Side-chain replacements in a minibinder against a BrnT family toxin

Target, a Sphaerochaeta BrnT family toxin (possibly a single domain of it): MYTWDPEKSKKNKKKHGFSFEDIADVFDDPNLLDWADWEHSTLEETRYQCIGRHGIYLVIMIAYTDRNGVIRIISAREASPREKKAYYEYEEKRR

Starting binder, 88 residues: MTDTLDLSPVDPDDEGRFWPVEVTIDGRPVEAYAVVLDGHIITVPLRDDDGRWLRGSPMPLAERDDPAALARTAEHLREHLREWEASR

Structure prediction before any mutation:
């Protein structure tokens, strides 16, 4: 189950070429690599970051919250070169 | 009382590379790797041959030798492991 701010999703599409709806399938990636983002978390809501695939060629970094299985997408962008390196090395170790 | 997190194998200049690190939680060894991204070391425990790593626990790179930061990170790792155990 996913939710997001529609205005942020539209802005994301203008800025990065995809809306949150376009890339929500990243969370179905069996090789998803995620971690807590303590610097942006509050006592009420923990934030997370993840790196995963969208389609064959895109590797996406997503900032989100997860509250009882409800994922709220906050931002999404193409992963940086170092983030892609981490994702590919993680994927290779899992094979 | 015996949680340890030995991040000494990690080269902070080789970002994006996973390093095997020695982790002990409640006196028991935990297979884990660490990766440096964006000023943080993210420690990721391995569980399950279904191939999914458990959620990572970041700490600021600048704090990698700080016993308080290492203890906080170990506590986060314990929480992730407990959630895994409860979900089995």
């Amino acid at each position: 189950m996913y939710t997001w701010d529609p205005e942020k999703s539209k802005k994301n599409k203008k800025k990065h070429g995809f809306s949150f709806e376009d890339i929500a399938d990243v969370f179905d990636d069996p090789n998803l690599l995620d971690w807590a983002d303590w610097e942006h978390s509050t006592l009420e809501e923990t934030r997370y970051q993840c790196i995963g695939r969208h389609g064959i060629y895109l590797v996406i970094m997503i900032a989100y919250t997860d509250r009882n299985g409800v994922i709220r997408i906050i931002s999404a962008r193409e992963a940086s070169p170092r983030e892609k390196k981490a994702y590919y090395e993680y994927e290779e170790k899992r094979r | 009382m015996t949680d340890t997190l030995d991040l000494s194998p990690v080269d902070p200049d080789d970002e994006g590379r996973f390093w095997p690190v020695e982790v002990t939680i409640d006196g028991r060894p935990v297979e884990a790797y660490a990766v440096v991204l964006d000023g943080h070391i993210i420690t990721v425990p391995l569980r399950d041959d279904d191939g999914r790593w458990l959620r990572g626990s970041p700490m600021p790179l600048a704090e990698r030798d700080d016993p308080a930061a290492l203890a906080r990170t170990a506590e986060h790792l314990r929480e992730h492991l407990r959630e895994w155990e409860a979900s089995r």

The site spanned the target's strand and loop residues L33 to E39, nearby Y48, and a helical face from R82 to K93. The binder's 14–18 loop lay against that helix, while binder residues 55–58 ran alongside target D34 to W38. All structures and changes in binding were computed, and none was measured. Replacements always refer to the binder, and the starting design was the first running best.

Step 1. The binder carrying Y33→L, L37→I and R52→Q was predicted to underperform the running best. Position 33 still packed on target K93, and position 52 still only grazed target R94. The branched isoleucine at strand position 37 kept target A86 but exchanged R82 and E83 for W35, while binder W53 lost target K93. Looser packing on the helix may have been the cost.

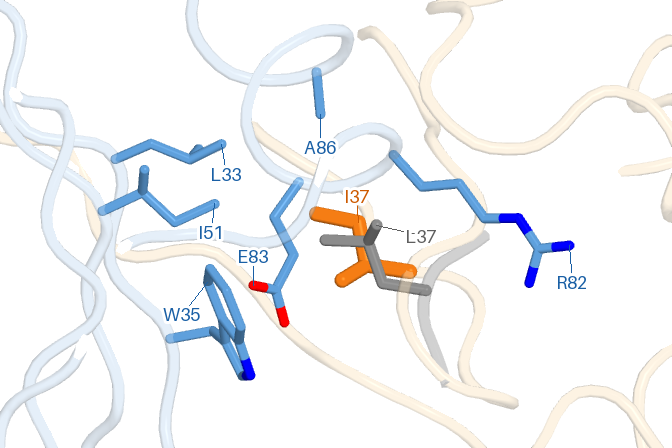
L37→I near target W35, R82, E83 and A86, with the old side chain gray, the new one orange and target residues blue. Here and below, any dashes link polar atoms that lie close in one sampled model; the description keeps to bonds found in a majority of the models.

Step 2. Against the running best, the T73→N variant roughly tied on predicted affinity. Neither residue at this helix position made a lasting contact with the target.

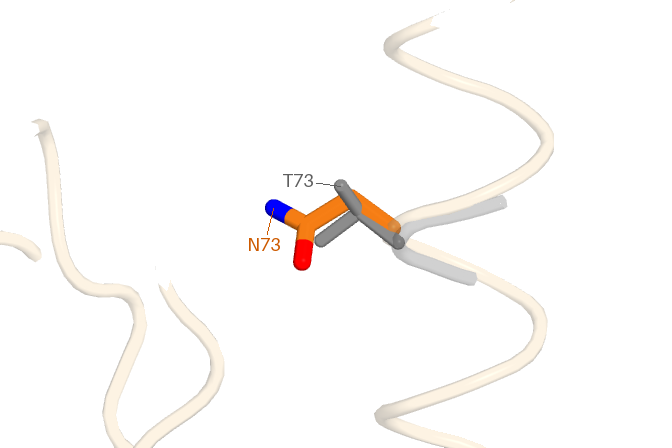
T73→N, with no target residue close enough to draw.

Step 3. For the E15→N and R17→E variant, binding was expected to be weaker. Loop residue N15 still packed on target R82, but the salt bridge to it and the backbone hydrogen bond to target K85 were gone. Binder E17 gained a salt bridge with target K85 while sitting near the like charge of E89. Either replacement could have contributed.

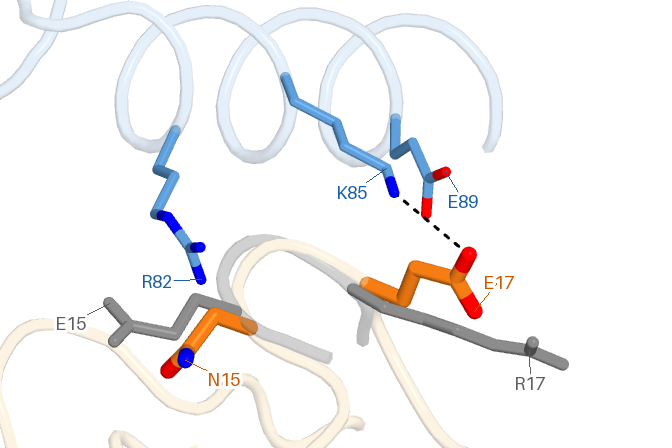
E15→N and R17→E near target R82, K85 and E89.

Step 4. The computed verdict on D14→L, V35→P and I42→D was greatly reduced binding. No reliable complex emerged. Binder D14 had paired with target K85, V35 had brushed target A86, and I42 had packed on target W35. Proline can disrupt a strand, and aspartate is a poor substitute for a nonpolar contact, but their effects were not separated.

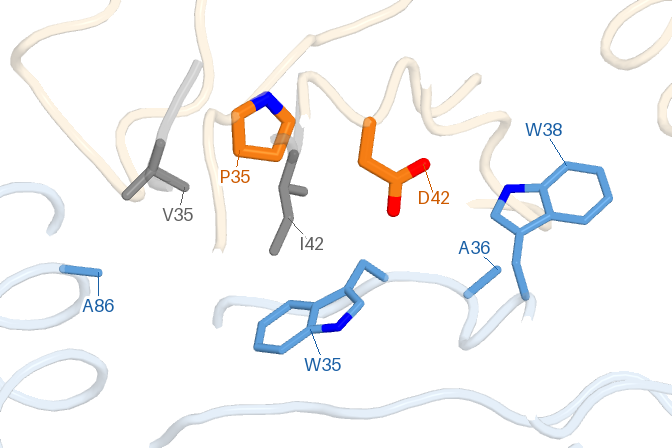
I42→D and V35→P near target W35, A36, W38 and A86.

Step 5. The binder with D14→G, I42→M and R55→A was predicted to fall far short of the running best. Its placement was too uncertain to assign contacts. The replacements removed the charges that had paired binder D14 with target K85 and binder R55 with target D34. They also shortened the side chain lying on target Y48 and altered the one on W35.

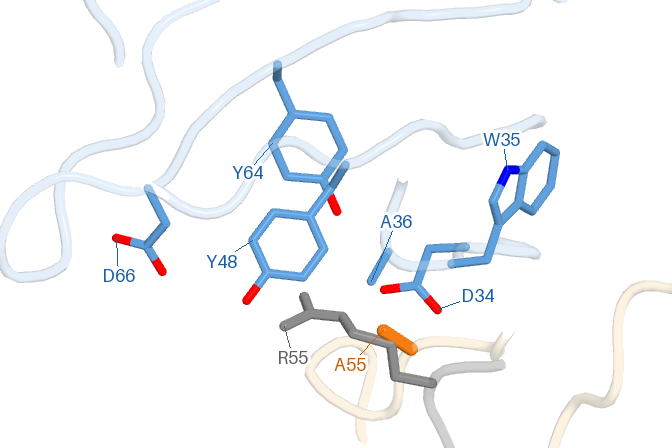
R55→A near target D34, W35, Y48, Y64 and D66.

Step 6. The G16→N, R17→Y and F18→P variant lost heavily on predicted affinity. No dependable pose was found. Binder G16 had made a backbone hydrogen bond with target A86, and R17 had been peripheral. Binder F18 had packed among target L33, A86, E89, Y90 and K93, with a backbone bond to E89. Proline lacks both the aromatic ring and the backbone NH, a plausible liability here.

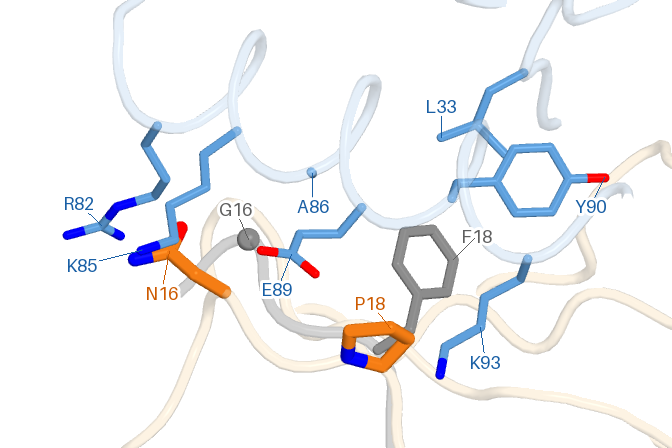
F18→P and G16→N near target L33, A86, E89, Y90 and K93.

Step 7. With R17→E and F18→Y, binding was expected to be far weaker. The binder could not be placed with confidence. R17→E had left the complex intact in step 3, so suspicion fell on the tyrosine, whose hydroxyl may have fitted poorly among the target residues around binder F18. It was not tested alone.

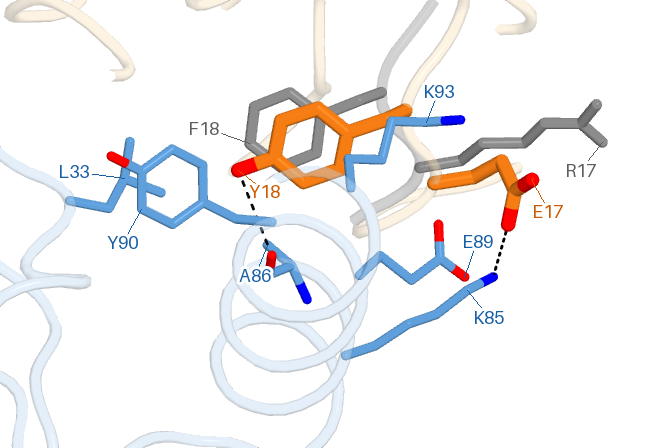
F18→Y and R17→E near target L33, K85, A86, E89 and Y90.

Step 8. The verdict on E31→P, W53→Y and H76→R was essentially unchanged predicted binding. Loop position 31 stayed clear of the target, and helix position 76 still packed on target W38. The smaller ring at strand position 53 lost target Y90, K93 and R94, while binder V44 gained target L33. The tryptophan contacts therefore seemed dispensable or compensated.

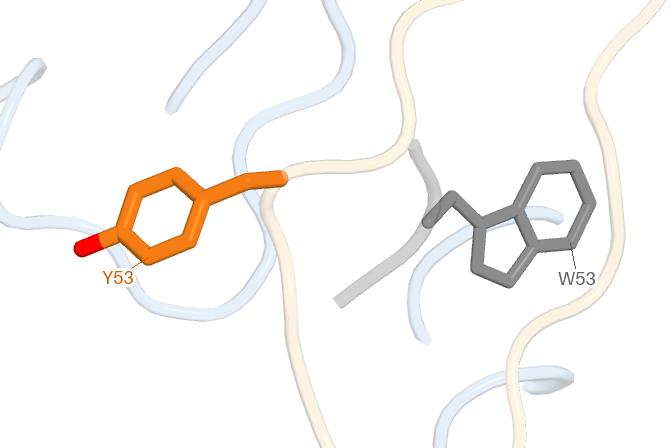
W53→Y with the old binder laid onto the new pose and no target residue close enough to draw.

Step 9. The binder carrying L37→M, G56→F and P58→W was predicted to perform far worse than the running best. No credible pose remained. Binder L37 had rested on the target helix, G56 had paired backbones with target D34, and P58 had packed on target W35 and W38. Large rings at 56 and 58 may have crowded this closely apposed strand.

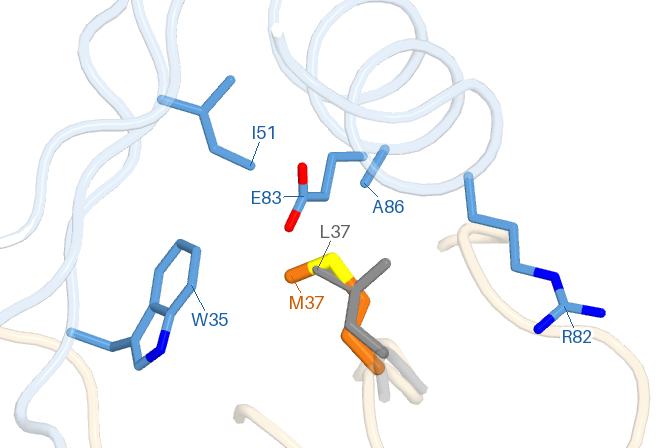
L37→M near target W35, I51, R82, E83 and A86.

Step 10. Against the running best, the D14→H variant lost on predicted affinity. Histidine made no steady contact in place of the salt bridge to target K85, and binder E15 lost its backbone bond to the same lysine. Whether these losses or the histidine itself caused the decline was unclear.

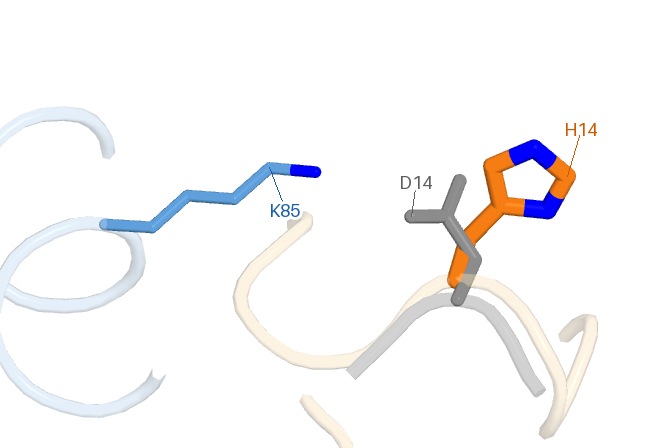
D14→H near target K85.

Step 11. For H76→R alone, binding was expected to be on par with the running best's. Arginine packed on target W38 as histidine had, consistent with either flat side-chain group suiting an indole ring.

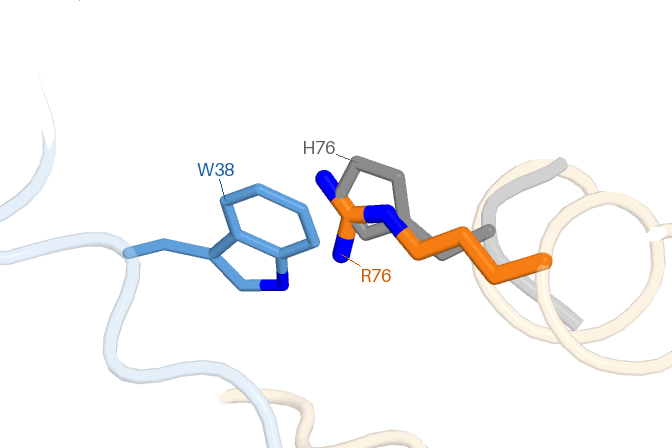
H76→R near target W38.

Step 12. The computed verdict on P58→S and P60→R was improved binding. Serine gave up proline's packing on target W35 and W38 but hydrogen-bonded to the backbone of target A36 through both backbone and side chain. Position 60, previously out of contact, formed a salt bridge with target E39. Binder S57, R55 and V44 gained contacts with target W38, Y64 and Y90, respectively, while W53 lost target K93. Longer strand pairing and complementary charge may both have helped. This design became the running best.

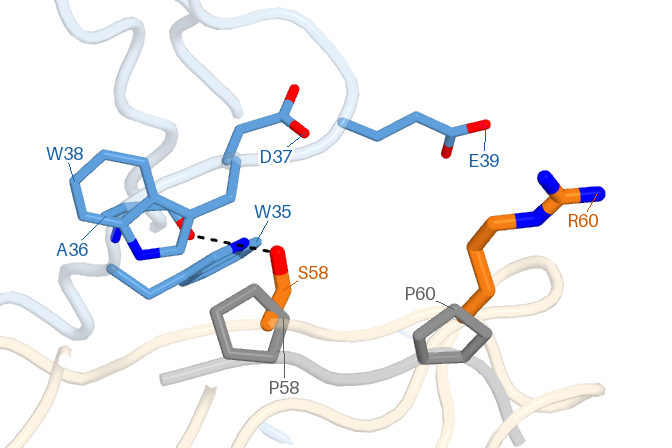
P58→S and P60→R near target W35, A36, W38 and E39.

Step 13. The binder with D38→N, V44→F and H76→R was predicted to outperform the running best. At loop position 38, a like-charge approach to target E83 became a hydrogen bond. Strand position 44 moved from target Y90 to L33 and W35. Position 76 kept its packing on target W38 but lost a hydrogen bond. Elsewhere, binder E15 lost its salt bridge to target R82 and F18 lost target L33 and K93, while W53 regained K93 and S58 bonded to the W38 backbone. Since H76→R had been neutral earlier, relieved repulsion and added aromatic packing were the likelier causes. All three replacements were carried forward.

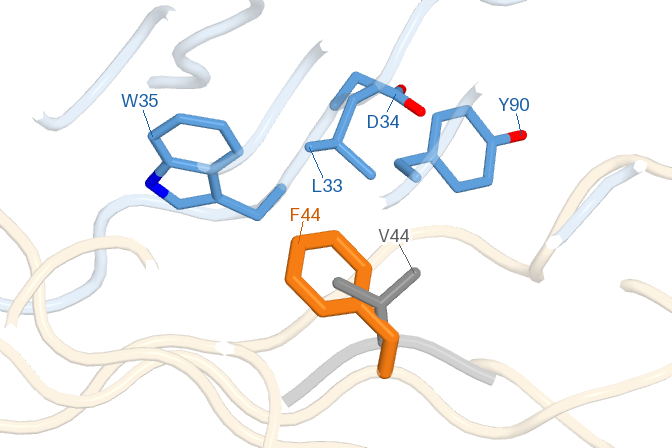
V44→F near target L33, D34, W35 and Y90.

Step 14. Against the new running best, the F44→D variant lost on predicted affinity. Aspartate only skimmed target L33 and Y90, where phenylalanine had packed on L33 and W35. Renewed contacts from binder F18 and L37 did not make up the difference, suggesting that this nonpolar patch favored a hydrophobic partner.

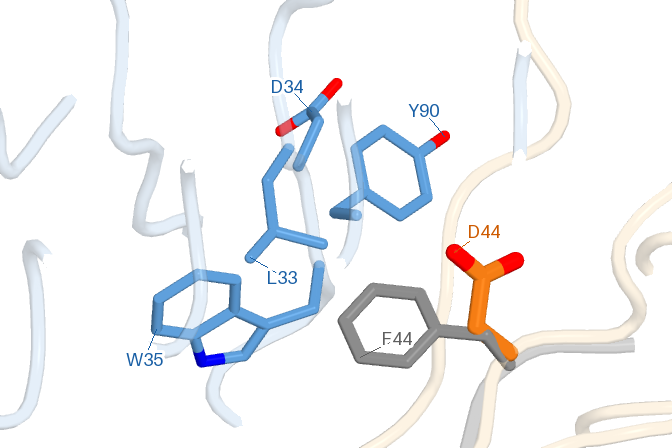
F44→D near target L33, D34, W35 and Y90.

Step 15. For the D14→R variant, binding was expected to be about level with the running best's. The salt bridge to target K85 disappeared, as did binder E15's backbone bond to it, but E15 recovered its salt bridge with target R82. Similar losses had accompanied a decline in step 10, so their importance may have depended on the surrounding design.

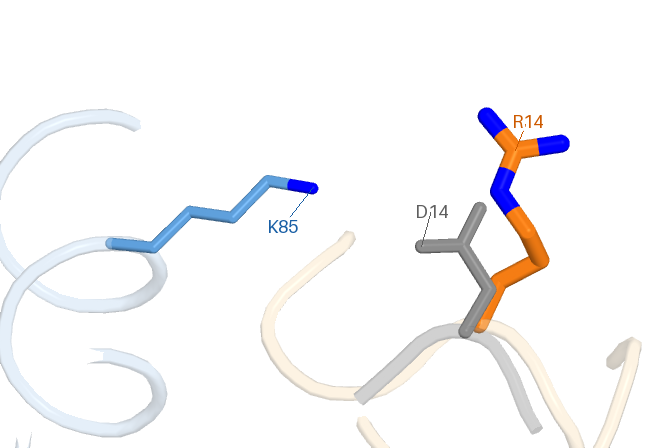
D14→R near target K85.

Step 16. The verdict on D14→S and E15→P was little change in predicted binding. Both positions lost their bonds to target K85, although proline still packed on target R82. Binder Y33 also lost target K93. This end of the loop appeared tolerant in the current background.

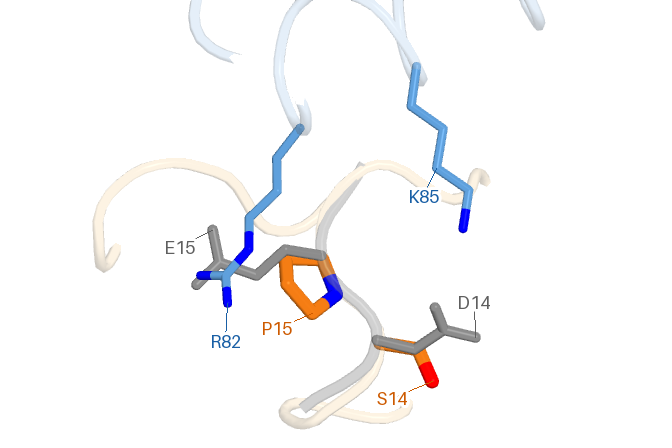
E15→P and D14→S near target R82 and K85.

Step 17. The binder carrying G16→H was predicted to roughly match the running best. Histidine packed on target K85 and A86 in place of glycine's backbone bond to A86. Binder D14 and E15 lost their bonds to target K85, L37 shifted from target R82 to A86, and F18 regained target K93. The added packing may have offset the lost polar contacts.

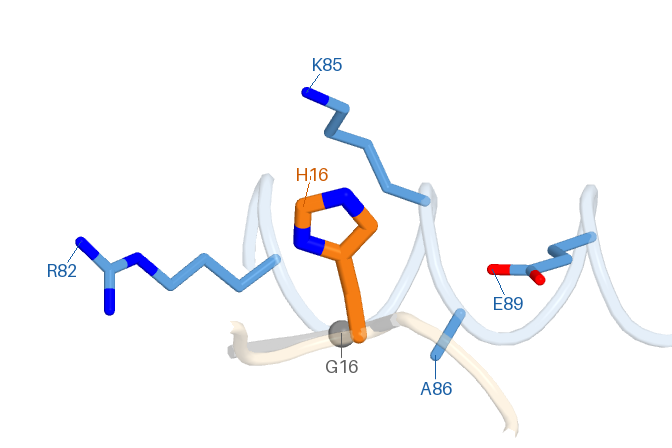
G16→H near target R82, K85, A86 and E89.

Step 18. The R17→E and R55→Y variant approximately tied on predicted affinity. Binder R55 had packed on target D34, W35 and Y48, with a salt bridge to D34 and hydrogen bonds to Y48 and Y64. Tyrosine kept only the D34 packing. Binder E17 formed a salt bridge with target K85 and F18 regained target L33, while E15 lost its backbone bond to K85. The gains may have masked a cost at position 55.

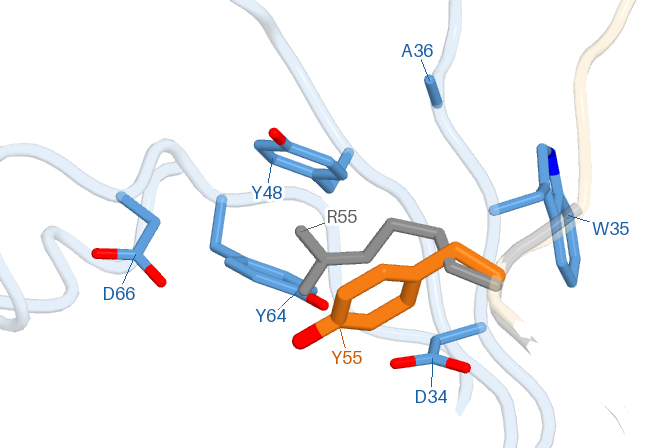
R55→Y near target D34, W35, Y48, Y64 and D66.

Step 19. For the R47→V variant, binding was expected to be stronger than the running best's. Neither residue at this strand position steadily touched the target. Binder F18 regained target L33 and L37 regained target A86, but both contacts had also returned in step 14, so they did not explain the result. Valine's preference for strands may have helped indirectly. The replacement was kept.

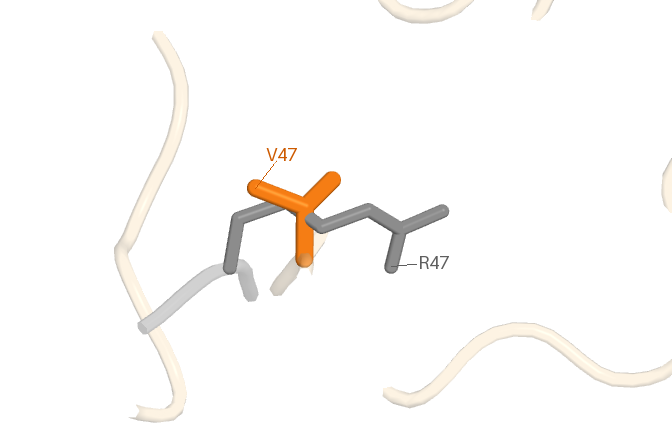
R47→V, with no target residue close enough to draw.

The best design overall combined D38→N, V44→F, R47→V, P58→S, P60→R and H76→R. It was predicted to bind far better than the starting binder, with a confidently modelled interface.

Final binder: MTDTLDLSPVDPDDEGRFWPVEVTIDGRPVEAYAVVLNGHIITFPLVDDDGRWLRGSSMRLAERDDPAALARTAERLREHLREWEASR

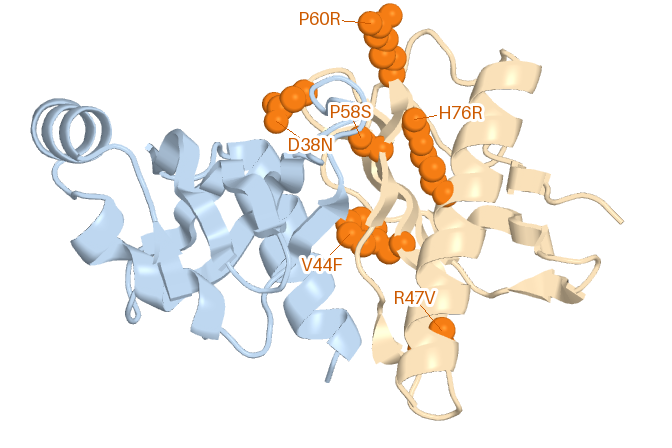
The final complex, with the target pale blue, the binder pale orange and side chains that differ from the start as orange spheres.

Overall, the predictions favored a nonpolar core beside a backbone-paired strand. The core comprised binder F18 against target L33, A86, E89 and Y90, I42 and F44 over target W35, and L37 on the target helix. The strand used small residues, G56 and S58, to pair with target D34 and A36. Around these, the favored design placed a positive R60 by target E39, a neutral N38 by target E83, and valine at non-contacting position 47. Binder R55 reached target D34 and D66, although tyrosine was tolerated alongside R17→E. Position 76 accepted histidine or arginine, and positions 14–16 proved fairly permissive in the later background.

The predictions disfavored aspartate at binder position 44 and, in the starting design, histidine at 14. With less certainty, because these were tested only in combinations, they also argued against tyrosine or proline at 18, proline at 35, aspartate at 42, and bulky rings at 56 and 58.